The target was a DUF4393 domain-containing protein, with this sequence: MNVESFMPIVQGFLGGAVSAGVFKGPITSLEDWWYVNYGHDISKTADLLKVEREVSVEKLKRELLEEASKIKPENIKEPKLNILGPALEASRYFIEDEPLRIMFAKLIASSMDSSKDSYIHPSFVEIIKQMNPIDADNMLNIHLNGNEGSICEIKADLSTGGYLKLYTNIYLGNPNQRNQSLIGPSLENLKRMGLIKIDYQEFYTNEAVYDIFKNTEEFSSAAEYIIRTNAEHDRTREINSRNPQITSTDLPVLTGPELQKGILKVTPYGVNFCAACL

The starting minibinder was: MDIDEFIELLAEQLAEIFKKNPNALFIFYIELPDGSKYLLIFHYDPETNEIKVLIIENKDGKYSKKEKTFKVK

This is the structural model for those sequences.
Amino acid sequence: MNVESFMPIVQGFLGGAVSAGVFKGPITSLEDWWYVNYGHDISKTADLLKVEREVSVEKLKRELLEEASKIKPENIKEPKLNILGPALEASRYFIEDEPLRIMFAKLIASSMDSSKDSYIHPSFVEIIKQMNPIDADNMLNIHLNGNEGSICEIKADLSTGGYLKLYTNIYLGNPNQRNQSLIGPSLENLKRMGLIKIDYQEFYTNEAVYDIFKNTEEFSSAAEYIIRTNAEHDRTREINSRNPQITSTDLPVLTGPELQKGILKVTPYGVNFCAACL
Amino acid sequence: MDIDEFIELLAEQLAEIFKKNPNALFIFYIELPDGSKYLLIFHYDPETNEIKVLIIENKDGKYSKKEKTFKVK
């Protein structure tokens, strides 16, 4: 093969996790292109964080090679540059965050894999950039649990009608995090990004899946709140009954706590994200 | 020149770049006129002074994945 007499489609991506670029052209211009674009700048940036970044850079390289090696040879394709380039560039800012680093490695490999063409989307780089490790862990666990799961709110019914919502988005499907003050907001972020939806008007017919939510600290705290509030309302009603100027005491009796049962589901966009990035 | 000789030429062209930038990673997609397709990923081990390349080949229903190593002089 005479390289200079060929008209091959040569598309190279030059760089590492610290720097990224795209080369397209004759191989004999590769070294000149590299020095024009990277010849002096990389060494100054890398020196400040060399020890820590070197270990994480090696992890990213190993993770990318592992994911790329999974591409079936019949499916290799010209990389989607509007995904490959931004993903490599973005990955350098998340090199210390293992779950996000792995998501970038999978996305990069997916950009070179024709079996992923129906799932992959340029927006996924921006989705990963807007995640923290808790978001990534939640998304992975929702996916591993079959792209859906049980979720609850905790409420108290009012004798006067309606209810009080005491806690929302209580989710127990993440084995690595039980702090609901972290889980709840993370699920809202995944919902905001369009990866999941939460529906409190549907629930599983096997209602026993919800029993574990009664063992939560939030459920116990809701029960204590109801007892204290009812005692305060009883005391206020007694005081008001002794005051002839008070003609209306519409203080409810609270009943509960009760579970508002729901279902969390990965959206079709979220399914595609999981197929390309997880 | 065959594809193996071309890959060796790429490794030679990348050697000076890798010496100065050991963290670099190079991804090449090559489609030859006969329809053969190659995905090549070059990386460097500064401990052994070696360039390594993951080679994924799709050639007329013959598929391979292999890694080659080139010593940097």

All structures here were computed rather than measured, so every effect on binding is a prediction.

The first step, F26L, E31S and L54I in the binder, brought a predicted loss in affinity. Neither position on strand 1, 26 or 31, held a steady contact before or after. On strand 3, L54 had rested against target A68 and S69, while isoleucine met target L65 instead. Its different branching may have suited that helix less, though the swaps were not separated.

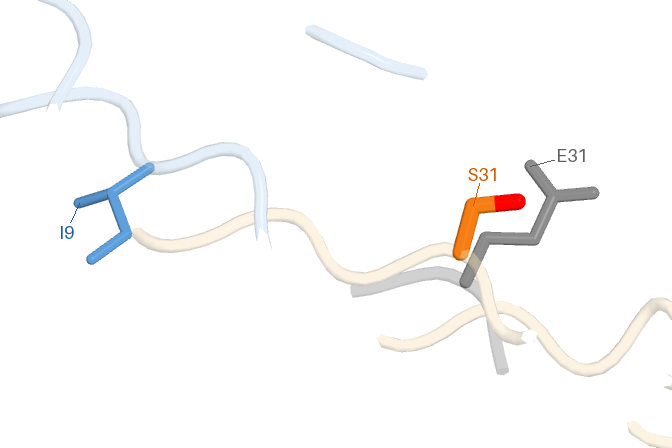
Binder swap E31S near target I9, with the old side chain gray, the new one orange and the target blue. These views use one predicted model apiece and draw its polar contacts as dashes; some don't hold up in repeat predictions, and the text doesn't count them.

With N23L, the starting binder was predicted to grip the target better. This loop residue kept target V57 and added target E54, probably because leucine offered more nonpolar surface to the valine and the glutamate's carbon stem. The pose shifted, bringing binder M1 and I3 against target F13. This became the current lead.

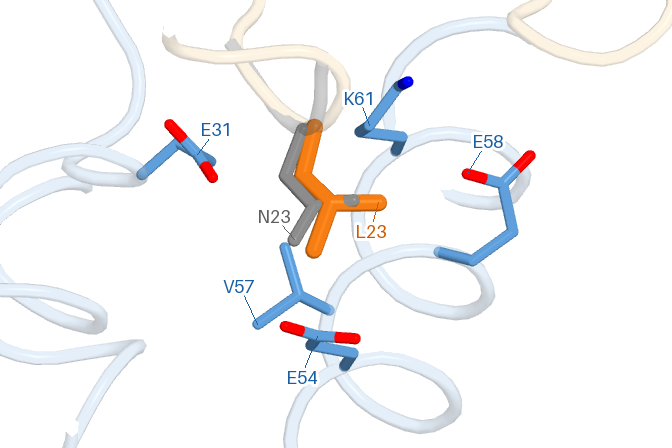
N23L near target E54, V57 and E58, with the old binder laid onto the new pose.

Upon I56V, the modelled complex formed less readily. Both side chains lay against target P73 and I76 from strand 3, so the contacts alone did not explain the loss. Valine, one carbon smaller, may have filled that hydrophobic patch less fully.

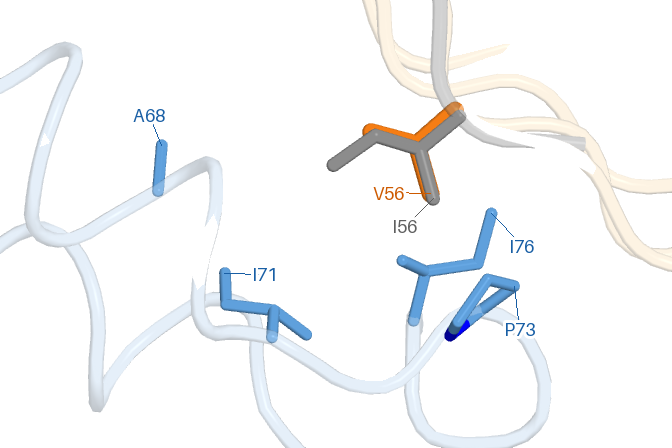
I56V beside target I71, P73 and I76.

Variant K65W showed a large predicted loss in affinity. On strand 4, lysine had hydrogen-bonded to the backbone of target S69 and I71 and leaned on target P73. Tryptophan only grazed S69, and the binder moved. A rigid ring was probably a poor substitute for a flexible amine reaching backbone oxygens.

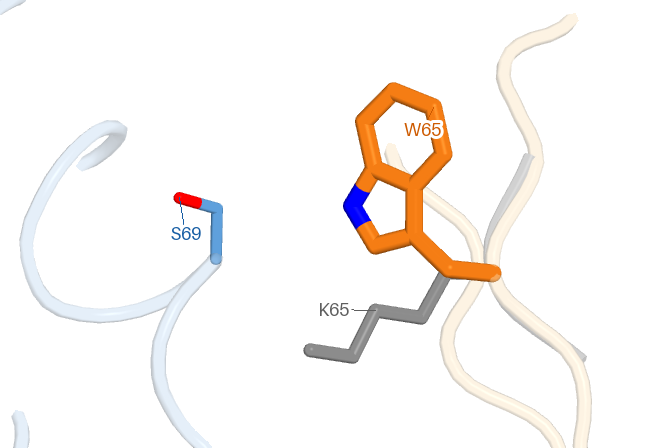
K65W beside target S69, with the old binder laid onto the new pose.

With Y29L, K37R and K65E, the binder was expected to grip far worse. Binder Y29 had covered target K77 through P79, K37 had met target I76, and K65 had bonded to the target's backbone. The variant could not be placed reliably, leaving its contacts unknown. Glutamate could not donate lysine's hydrogen bonds, but any of the swaps might have contributed.

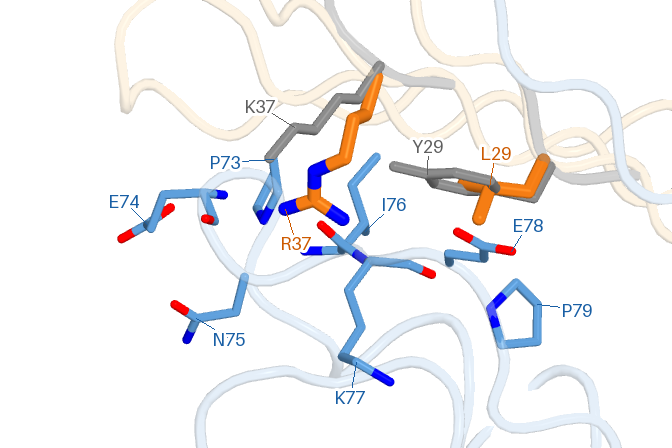
Y29L and K37R near target I76 through P79, with the variant laid onto the earlier pose.

Upon F6M, L25W and F26H, the complex was predicted to form far less readily. In a shifted pose, the loop tryptophan kept target K61 and L64 and added V18, L60 and L88. Histidine traded packing for a hydrogen bond to target S19, while methionine on the binder's helix changed some partners. The bulky tryptophan's extra contacts did not rescue the combination.

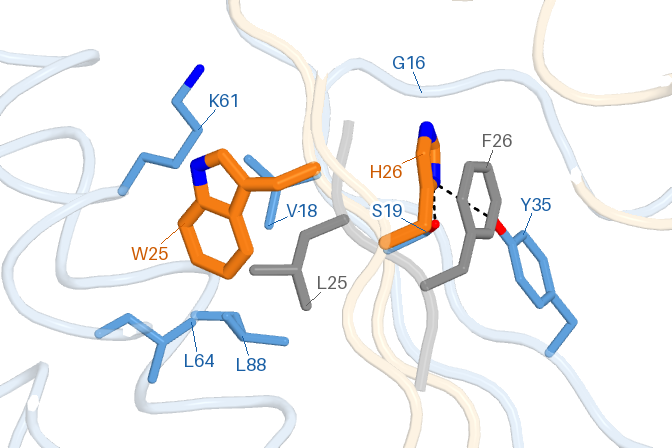
L25W and F26H among target V18, S19, K61 and L64.

Variant L14V, P22L and A24H also gave a large computed loss in affinity. Binder position 14 still met target F6, and position 24 remained marginal. Leucine at 22 reached target Y35 but lost the proline's backbone hydrogen bond to target K61. Proline may have held the loop in shape, although no swap tested that alone.

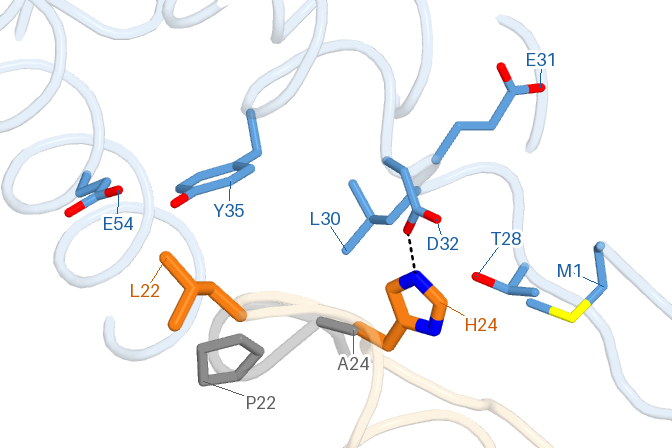
A24H and P22L near target T28, L30 and Y35.

With I56L, Y63G and S64A, the binder gripped better in the prediction. Leucine kept target P73 and I76 and added I71. Glycine gave up the tyrosine's packing against target P73 and E74, while position 64 stayed peripheral. The pose moved, settling binder F6 and L9 onto target I27. Leucine may have fitted better, or removing the ring may have let the binder reseat. All three swaps joined N23L in the current lead.

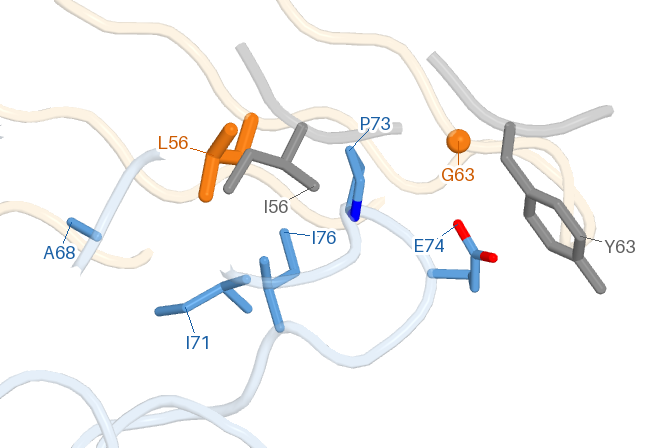
I56L and Y63G beside target I71, P73, E74 and I76.

Upon F6I, L23H and E57L, the modelled complex formed about as readily, and the current lead stayed. Histidine preserved the packing against target E54, V57 and E58 and added a hydrogen bond to E58. Isoleucine kept target I27 but lost target F6 and P8, and binder position 57 hardly engaged either way. Gains and losses may have cancelled.

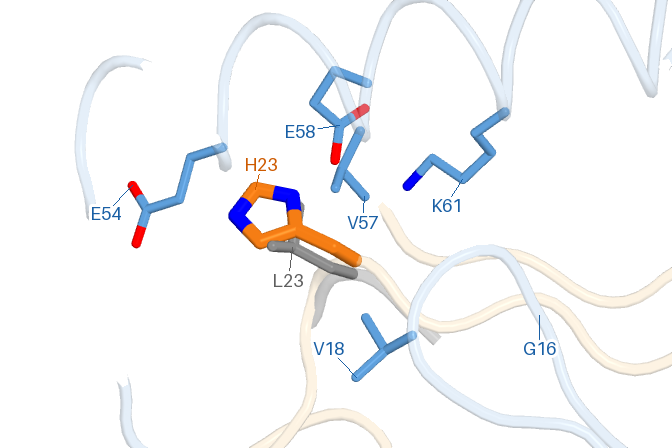
L23H beside target E54, V57 and E58.

Variant F6L showed essentially no change in predicted affinity and was not kept. Leucine held target F6 and I27 while letting go of P8, suggesting that this helix position could manage with a nonaromatic hydrophobic side chain.

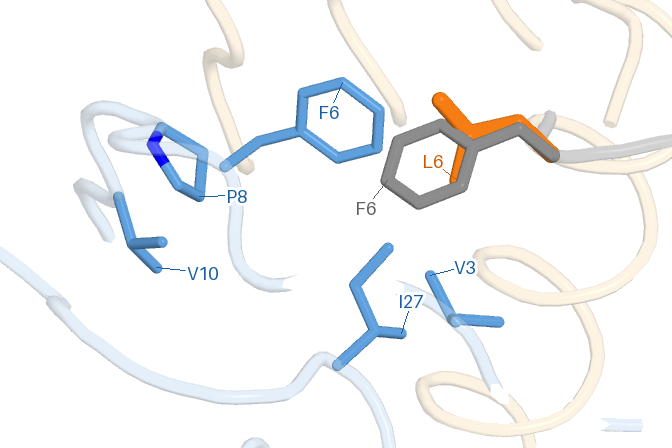
F6L near target F6, P8 and I27.

With F6E, Y29F and N58P, the predicted grip was far worse. Glutamate largely left the nonpolar patch around target I27, where a charge would seem ill suited. Phenylalanine lost target P79. Proline gave up the asparagine's hydrogen bond to the backbone of target E74, along with its packing there and on I76. The pose changed, and the blame could not be divided.

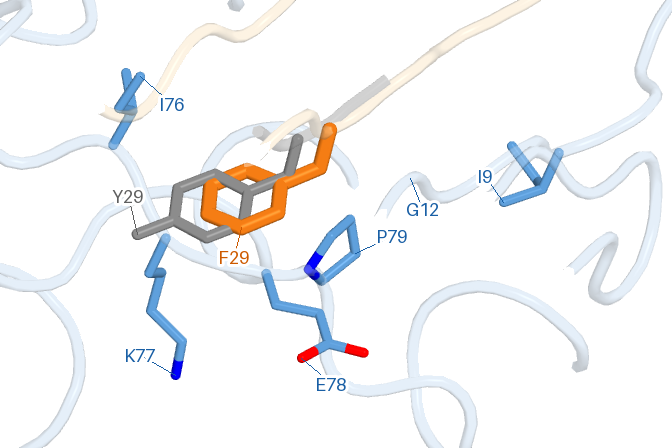
Y29F beside target I76, K77, E78 and P79.

Upon I17A, A24P and H43Y, the complex was expected to form less readily. Alanine on the binder's helix lost target E31 and W34, plausibly for lack of reach. Proline slipped off target L14 as the pose shifted, while tyrosine met target L65 just as histidine had.

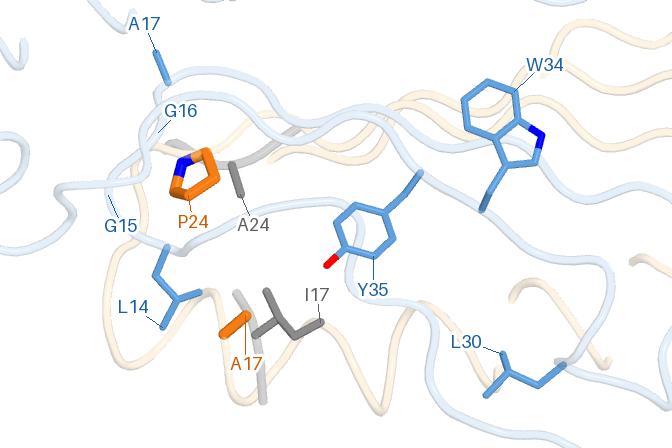
A24P and I17A near target L14, G16, A17 and W34.

Variant F26H, Y44E and E57N brought a predicted loss in affinity. Binder F26 had nestled against target L14 and W34, whereas histidine bonded to target S19 in an altered pose. Position 44 gained a backbone hydrogen bond to target K61, and 57 stayed at the fringe. Both variants carrying F26H fared poorly, hinting that nonpolar packing mattered here, though neither isolated it.

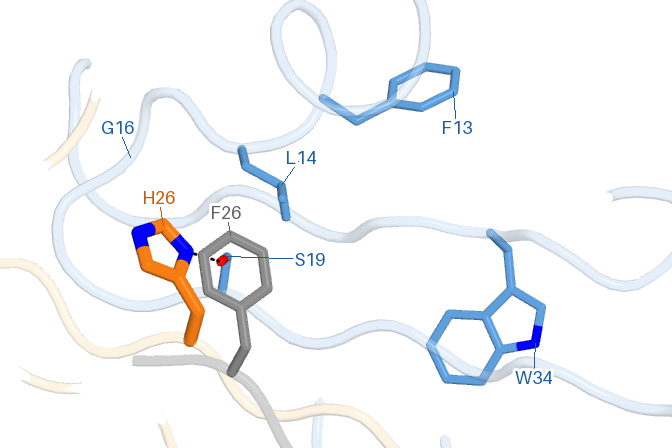
F26H among target L14, S19 and W34.

With L9M, K20R and L54H, the modelled binder gripped worse. As the pose shifted, methionine moved from target I27 to E31 and W34. Arginine, replacing an unengaged lysine, gained hydrogen bonds to target S43 and a salt bridge to target D47. Histidine kept target L65 but lost A68 and S69. The new polar contacts apparently did not repay the disturbed packing.

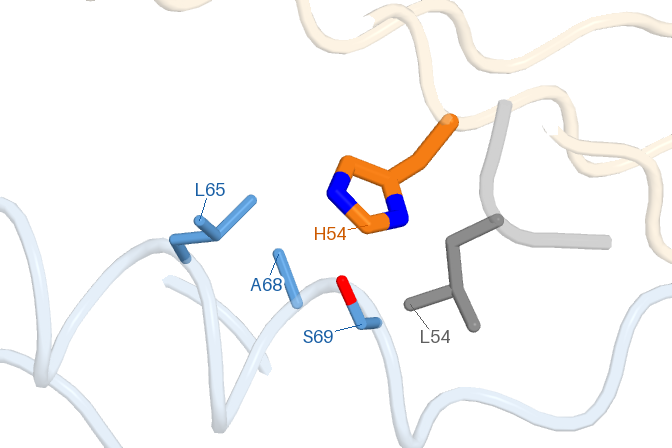
L54H beside target L65, A68 and S69.

The best design overall carried N23L, I56L, Y63G and S64A, and was predicted to bind better than the start, with a confidently modelled interface: MDIDEFIELLAEQLAEIFKKNPLALFIFYIELPDGSKYLLIFHYDPETNEIKVLILENKDGKGAKKEKTFKVK

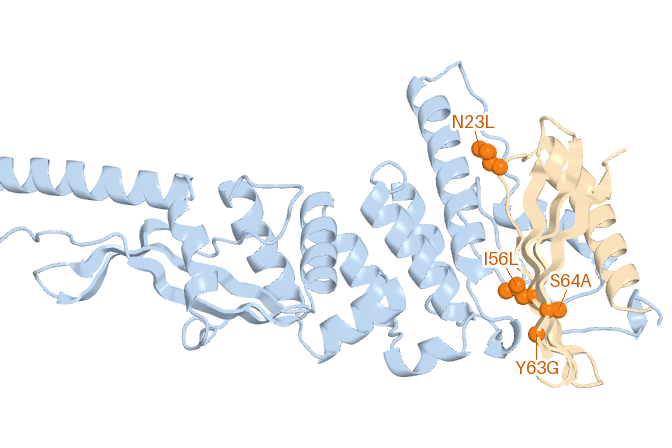
The whole final complex, with the target pale blue, the binder pale orange and side chains that differ from the start as orange spheres.

So what did this target want? The predictions favored hydrophobic packing from the binder's strands, with leucine at 54 against target L65, A68 and S69, and leucine at 56 against target I71, P73 and I76. Around these, they favored keeping binder K65 and N58 to hydrogen-bond to the target's backbone, and Y29 to cover target I76 through P79. The ring at binder position 63 was dispensable, at least alongside its companion swaps.

In the binder's loop, they favored leucine over asparagine at 23, with histidine tolerated in combination. Binder position 6 accepted phenylalanine or leucine against target I27. On the weaker evidence of combined swaps, they favored retaining binder P22 and L25 by target K61, and nonpolar I17 and F26 by target W34. They argued against shrinking position 56, putting a bulky ring at 65 and, less certainly, placing acids at 6 or 65 or trading established packing for new polar contacts.